# Reading a minibinder's interface with MrpR

A histidine stands out in this site, its ring set between acidic side chains and a nonpolar patch of valine, tyrosine and cysteine. It belongs to the target, an MrpR C-terminal catalytic domain-containing protein from Paenibacillus, which is paired here with a helical minibinder of 79 residues. All structures and binding outcomes below are computed, and none comes from an experiment.

Target sequence: MTNLTLENLYFIERQCLNPQDAIIIRLLMEGVEIHEIVYLKKDSLDGSNRILTVIDCLEQKRTIKVSERCAELYQNAVKQTHYFFYNDDDPAHRTSVTLKDSPYLIRVCLKDYIANESMIIELDSVILRTIYTRLRSLASFFSLPQISYLTTVRLDMAQKVFA

Starting binder: DKPISYYILYTDKTLSKLQKMVPEDPKFIRLASEYGSILEDLFDLIDNGAQREQLDKIRNQLKNLLKEVLEFYEEVKAQ

Modelled complex:
């Protein structure tokens, strides 16, 4: 995605309502990819040394030194218990839903998890869908459609080449 | 057979590597587009209540796609 600048990403990160969303933006800036973010656990970050252990779908492991900002946002995301929707015009009137507790960094909303569980689908796939949905919501909220292309980067890459 | 999540994440990982290597290659573009289409179908099923047979179809589509993506990745590496 060549249309999003680091300045755009920094602004988005700082203006997120949810640490769950801000940490996705920050991890992308630090060189973690979406398919790796799905597998991150609450305890994957050694906060003292700022070392993040990343394990992918093939159990291949790597470590990354992360910024102090990343470590801060990681802890905020781990501690977050309620997810706030961006569709409210009044901050005092914002609706929220409970995040389903799990060992994963990115946690799903309780309602979404219940609905998806009735379809006999793996939690990993639900987390991936959640990341895509949240990035689409950020794109709408910030009026930066390029954010949603992080979830549809694969489709945007095709469109971008043809354009 | 592997779970749907295995095929999704392995395909995603491999396409992410290919994007960095050959972002403008027509074959990459076609495979990435097919991946996005299958994901949208899967997300629609999740949102609207899927039957097991529909999920099995998605799994088979992803399995076939992963095979093509891995073969293409090996071709690109050999260049």
């Amino acid at each position: 995605m060549t249309n999003l600048t680091l300045e755009n990403l920094y602004f988005i990160e700082r203006q997120c309502l949810n640490p769950q969303d801000a940490i996705i933006i920050r991890l992308l800036m630090e060189g973690v990819e979406i398919h790796e973010i799905v597998y991150l656990k609450k305890d994957s970050l050694d906060g003292s040394n700022r070392i993040l252990t990343v394990i992918d779908c093939l159990e291949q492991k790597r470590t990354i030194k992360v910024s102090e900002r990343c470590a801060e946002l990681y802890q905020n995301a781990v501690k977050q218990t309620h997810y706030f929707f961006y569709n409210d015009d009044d901050p005092a009137h914002r609706t929220s839903v409970t995040l389903k507790d799990s060992p994963y960094l990115i946690r799903v909303c309780l309602k979404d998890y219940i609905a998806n569980e009735s379809m006999i689908i793996e939690l990993d796939s639900v987390i991936l869908r959640t990341i895509y949905t949240r990035l689409r919501s950020l794109a709408s909220f910030f009026s930066l459609p390029q954010i949603s292309y992080l979830t549809t980067v694969r489709l945007d890459m095709a469109q971008k080449v043809f354009a | 057979d592997k779970p749907i999540s295995y095929y999704i994440l392995y395909t995603d990982k491999t396409l992410s590597k290919l994007q960095k290597m050959v972002p403008e290659d027509p074959k990459f573009i076609r495979l990435a587009s097919e991946y996005g289409s299958i994901l949208e179908d899967l997300f629609d099923l999740i949102d609207n209540g899927a039957q097991r047979e529909q999920l099995d179809k998605i799994r088979n589509q992803l399995k076939n796609l992963l095979k093509e993506v891995l073969e293409f990745y090996e071709e690109v590496k050999a260049q």

Each candidate makes one change to the incumbent, the best design so far, and is compared with it. At the start, the binder's first helix lies across that histidine, target H35, while its second helix meets target R129 and Y132.

## The face of the first helix

Binder L9→V sends computed binding sharply down. The leucine rests against target H35, V38, Y39 and C57, whereas the valine candidate has no reliably modelled position on the target. Valine is shorter and less suited to a helix, so it probably fills this patch poorly.

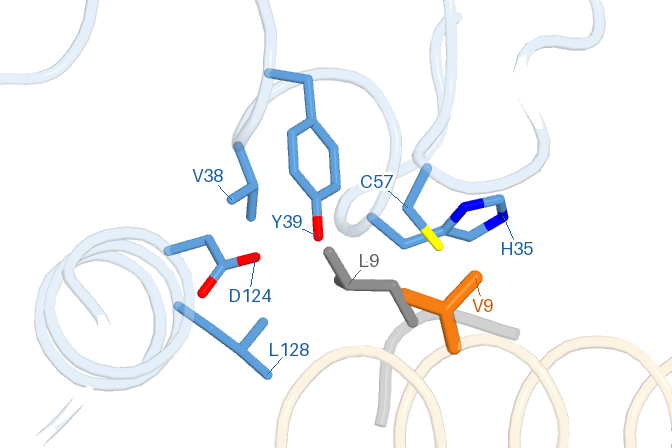
Binder L9→V, with the old side chain in gray, the new one in orange and target residues, including H35, V38, Y39 and C57, in blue. The close-ups each come from a single predicted structure, whose polar contacts are dashed; a bond that most other predictions lack is treated as absent in the text.

With binder K13→Q, predicted affinity is much lower. The lysine lies against target H35 and D56, forms a salt bridge with D56 and hydrogen-bonds to Q60. The new complex is too uncertain to read, but a neutral glutamine cannot keep the salt bridge, which is a plausible cause.

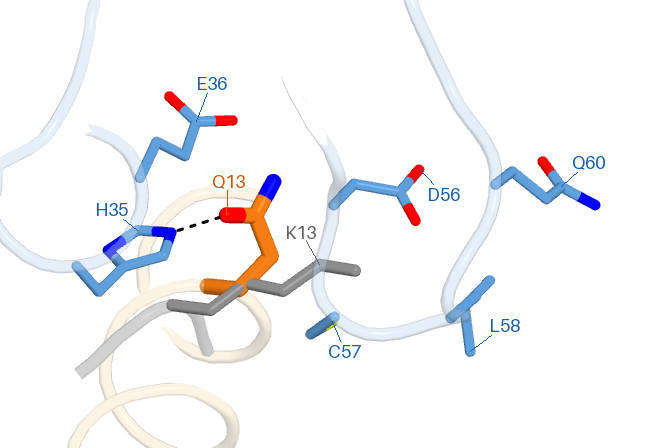
Binder K13→Q beside target H35, D56 and Q60.

Binder S5→F is predicted to impair binding severely. The serine, near the start of the helix, sits against the acidic target residues E122 and D124. No dependable arrangement emerges for phenylalanine, whose large nonpolar ring seems a poor match for two carboxylates.

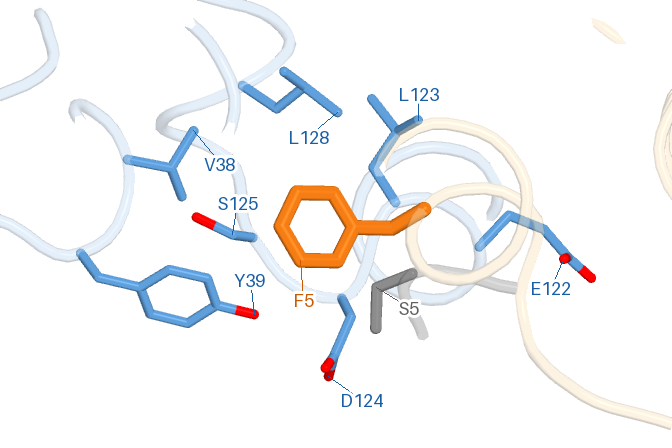
Binder S5→F near target Y39, E122 and D124.

Predicted binding is greatly reduced by binder L9→K. The lysine's contacts cannot be assigned with confidence. Putting a charge where leucine meets target V38, Y39 and C57 would probably be costly, because a charged group must shed water to be buried. The starting design remains the incumbent.

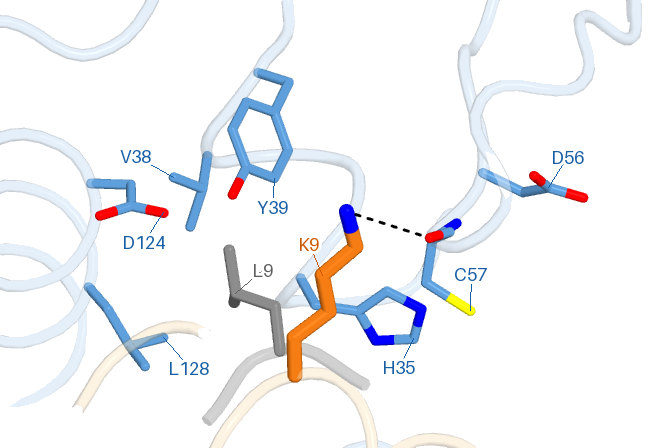
Binder L9→K among target H35, V38, Y39 and C57.

## Around the target's isoleucine loop

Binder L55→A, in the third helix, sends computed binding sharply up. The leucine only grazes target M119 and I120, and the alanine is just as lightly in touch with I120 and I121. The clearer difference is nearby, where binder A50 gains contact with both target isoleucines. Removing bulk may let the binder's loop settle against the target's, so a residue can matter through its neighbours. This candidate becomes the incumbent, and A55 is carried forward.

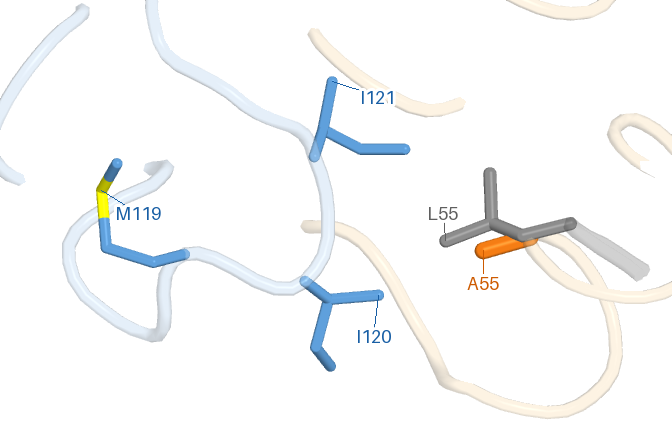
Binder L55→A beside target M119, I120 and I121.

For binder S5→K, predicted affinity is far lower. In the incumbent, S5 touches target D124 and makes a backbone hydrogen bond to E122. Lysine forms salt bridges with both and reaches target C57. However, binder P3 loses its contact with target E122, binder I4 loses its backbone hydrogen bond to that residue, and binder L9 leaves target V38. The new charge pairs apparently cannot repay the disturbance to the helix's seating.

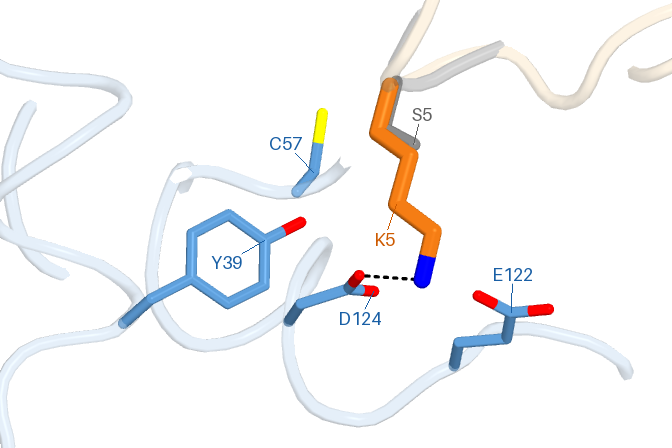
Binder S5→K near target C57, E122 and D124, with the old binder laid onto the new pose.

Binder I46→V, in the second helix, is predicted to weaken binding. Isoleucine spans target I121 and R129, while valine keeps only I121. Although binder S5 gains a contact with target E122, the reach of that one extra carbon seems to count for more.

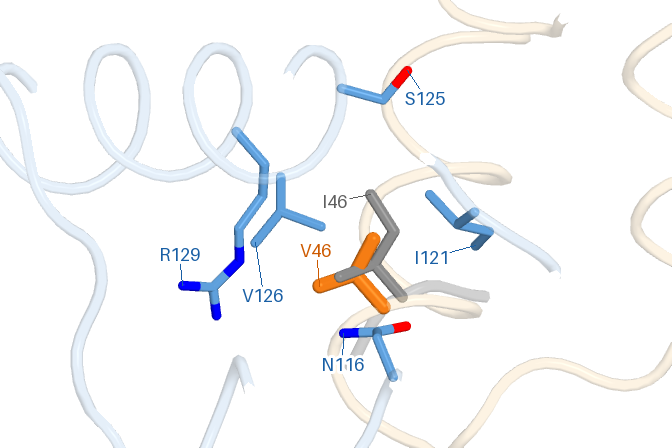
Binder I46→V with target I121, V126 and R129.

## The second helix and the interface rim

Computed binding falls steeply with binder F43→D. The phenylalanine ring lies against target R129 and Y132, and aspartate trades that packing for salt bridges to R129 and R136. Elsewhere, binder I8, L45 and I46 gain contacts with target L128, I121 and V126, respectively. A flat ring suits both a tyrosine and the flat end of an arginine, and charge pairs competing with water are probably a poor substitute.

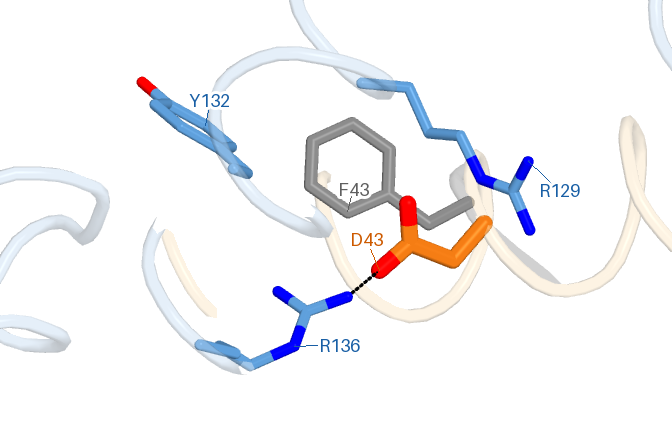
Binder F43→D facing target R129, Y132 and R136.

Back at the tip of the first helix, binder S5→T lowers predicted affinity. Threonine still touches target D124 but lacks the backbone hydrogen bond to E122. Its extra methyl group may hinder a close approach, an explanation that also fits the larger phenylalanine and lysine.

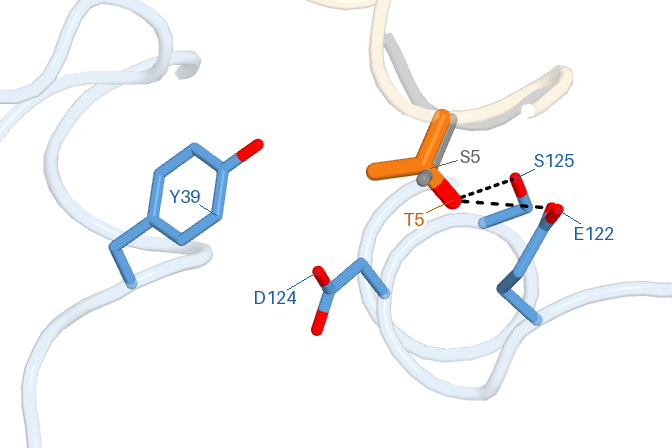
Binder S5→T beside target E122, D124 and S125.

Binder A55→S is predicted to impair binding. Both side chains merely brush target I120 and I121, so the contacts do not explain the result. A hydroxyl may be unwelcome beside the isoleucines, or serine may support the helix less well than alanine.

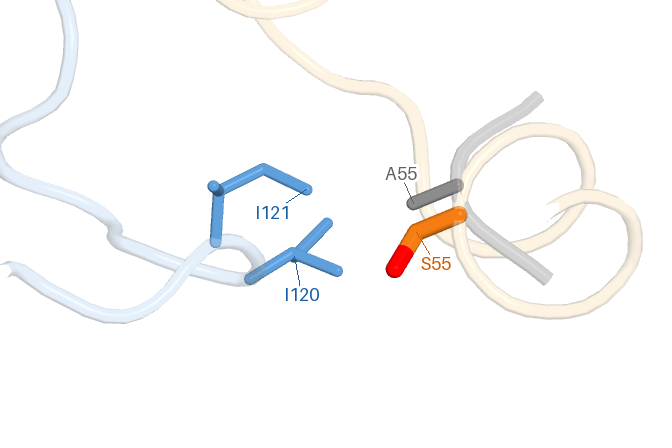
Binder A55→S next to target I120 and I121.

After binder F43→L, predicted binding is much reduced. Leucine still meets target R129 and Y132, binder S5 gains a hydrogen bond to target D124, and binder I8 reaches target L128. These contacts alone do not account for the drop. Taken with the aspartate result, it suggests that position 43 depends on a broad aromatic face, which leucine cannot supply.

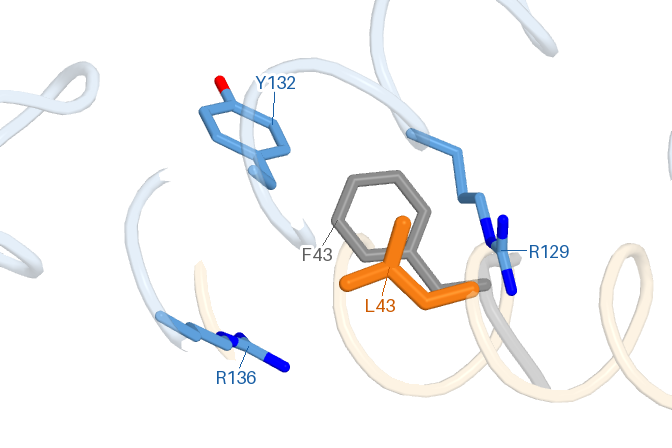
Binder F43→L against target R129 and Y132.

## Between the histidine and the target's C-terminal region

Binder D12→L, in the first helix, is predicted to strengthen binding. In the incumbent, the aspartate touches only target H35, while leucine keeps H35 and adds I34 and T152. Binder K13 also gains target L58, and binder I46 gains target V126. A nonpolar side chain probably covers this surface better than a carboxylate that has no steady charged partner. The candidate becomes the incumbent, carrying both L12 and A55.

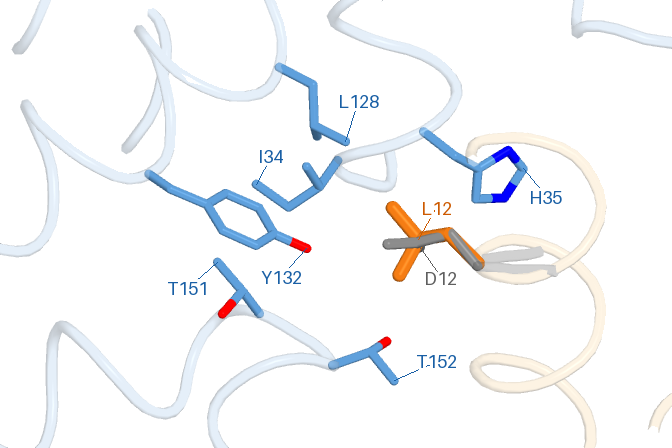
Binder D12→L among target I34, H35 and T152.

Predicted binding is essentially unchanged by binder F28→Y, in the second helix. Phenylalanine skims target L155, while the tyrosine hydrogen-bonds to the backbone of target V153. Meanwhile binder K13 loses its packing against target D56. The two effects may cancel, or the new bond may simply replace one with water. F28 stays.

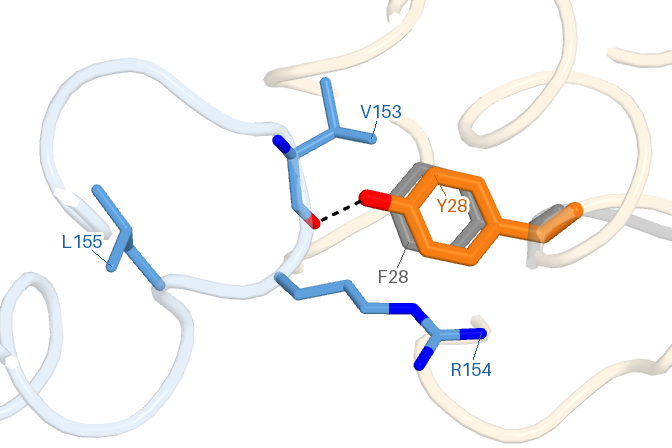
Binder F28→Y near target V153, R154 and L155.

Binder I29→Q leaves predicted affinity about where it is. Neither side chain holds a consistent contact with the target, which probably explains why a swap from nonpolar to polar matters so little. The change is not kept.

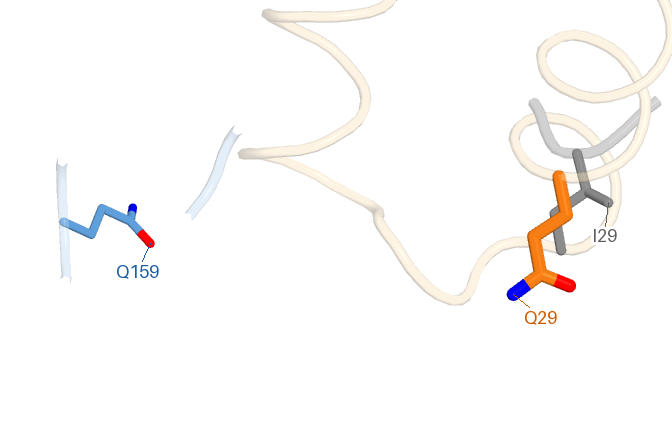
Binder I29→Q with target Q159.

Computed binding holds roughly level with binder G36→M. Glycine hardly reaches target V153, whereas methionine rests on target T152, and binder F28 and A32 both gain contact with V153. The added packing may be too exposed to contribute much, and the incumbent keeps its glycine.

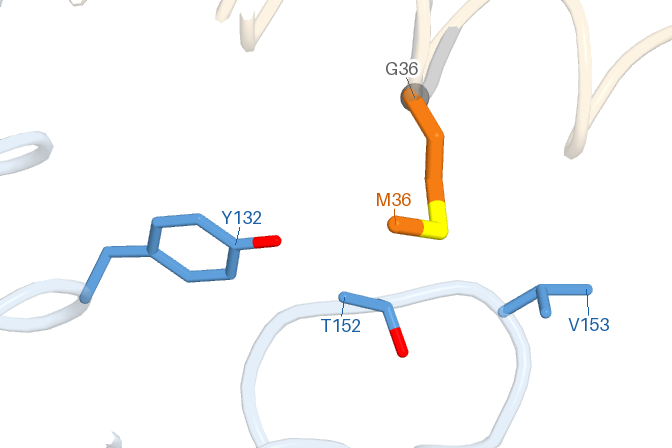
Binder G36→M beside target Y132, T152 and V153.

Binder S33→K makes little difference to predicted binding. Serine has no regular partner on the target. Lysine lies against target D156 without forming a salt bridge, and binder A32 also meets D156, but binder L12 loses target I34. A gain at the edge may be offset by this loss, and S33 is retained.

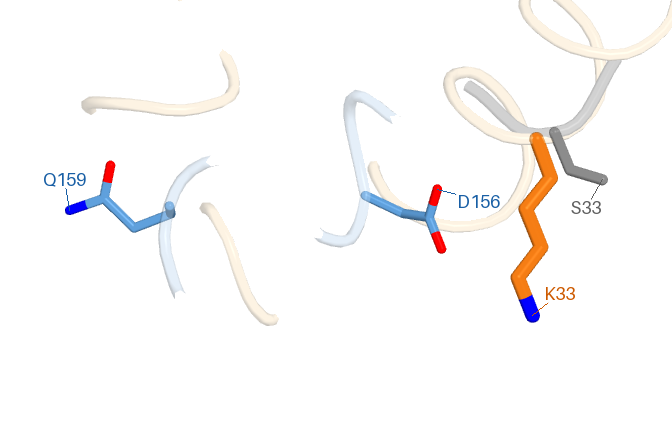
Binder S33→K near target D156 and Q159.

## The nonpolar centre

Binder L9→K, now made with L12 and A55 in place, is predicted to weaken binding greatly. Leucine touches target H35, V38, Y39, C57 and L128. Lysine keeps only Y39 and C57 and forms a salt bridge with target D124. Binder L12 also loses target I34, and binder K13 loses target H35. The charge appears to turn away from the nonpolar patch and loosen the helix, which may also explain the earlier result with lysine here.

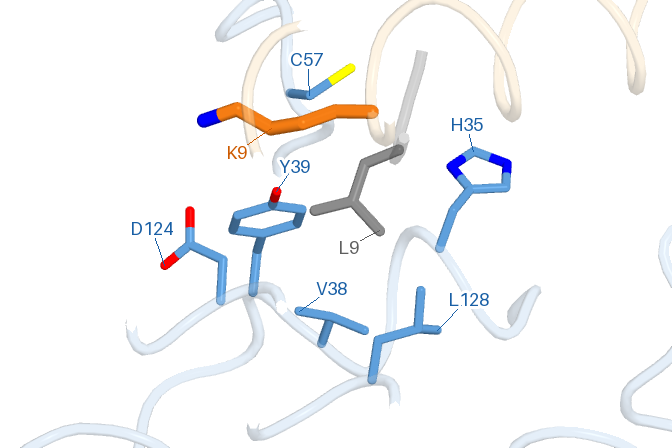
Binder L9→K with target H35, Y39, C57, D124 and L128.

With binder L39→F, in the second helix, computed binding goes down. Leucine bridges target Y132 and V153. The ring keeps Y132 but exchanges V153 for L128, and binder S5 gains a backbone hydrogen bond to target S125. Both side chains are nonpolar, so shape is the likelier cause. L39 stays.

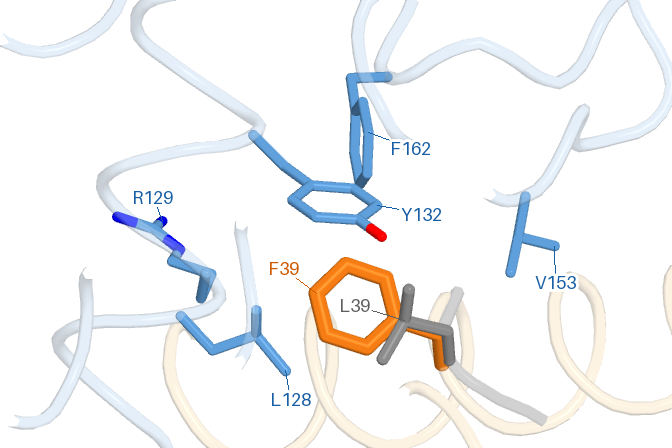
Binder L39→F among target L128, Y132 and V153.

## The whole interface

The best design combines D12→L and L55→A. Its predicted affinity is much higher than that of the start, and its interface is modelled with confidence.

Final binder: DKPISYYILYTLKTLSKLQKMVPEDPKFIRLASEYGSILEDLFDLIDNGAQREQADKIRNQLKNLLKEVLEFYEEVKAQ

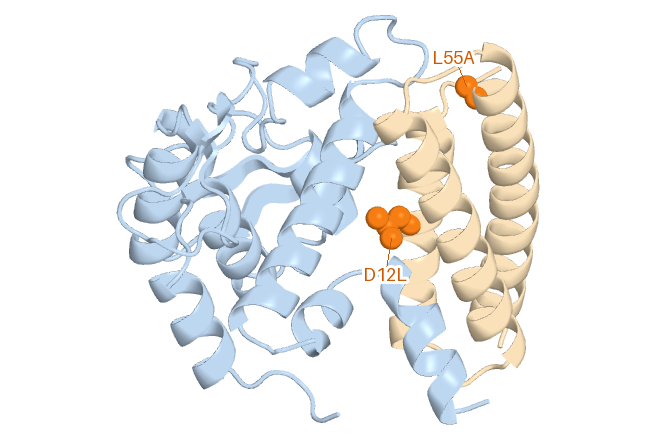
The final complex, with the target in pale blue, the binder in pale orange and the side chains that differ from the start as orange spheres.

On the binder's first helix, the predictions favor leucines at 9 and 12, covering the surface around target H35, and a lysine at 13 to pair with target D56. They favor a small serine at binder position 5, where the backbone approaches target E122.

On the second helix, they favor leucine at 39, an aromatic ring at 43 against target R129 and Y132, and isoleucine at 46 to reach from target I121 to R129. On the third helix, position 55 does best with a small, nonpolar alanine beside the target's isoleucine loop.

The changes to avoid, by these predictions, are a charge or a shorter side chain at binder position 9, loss of the charge at 13, extra bulk at 5, 39 or 55, a hydroxyl at 55, loss of the ring at 43 and shortening at 46. Binder positions 28, 29, 33 and 36 tolerate the changes tried, with no clear gain. Wherever a new salt bridge comes at the expense of existing packing, computed binding goes down.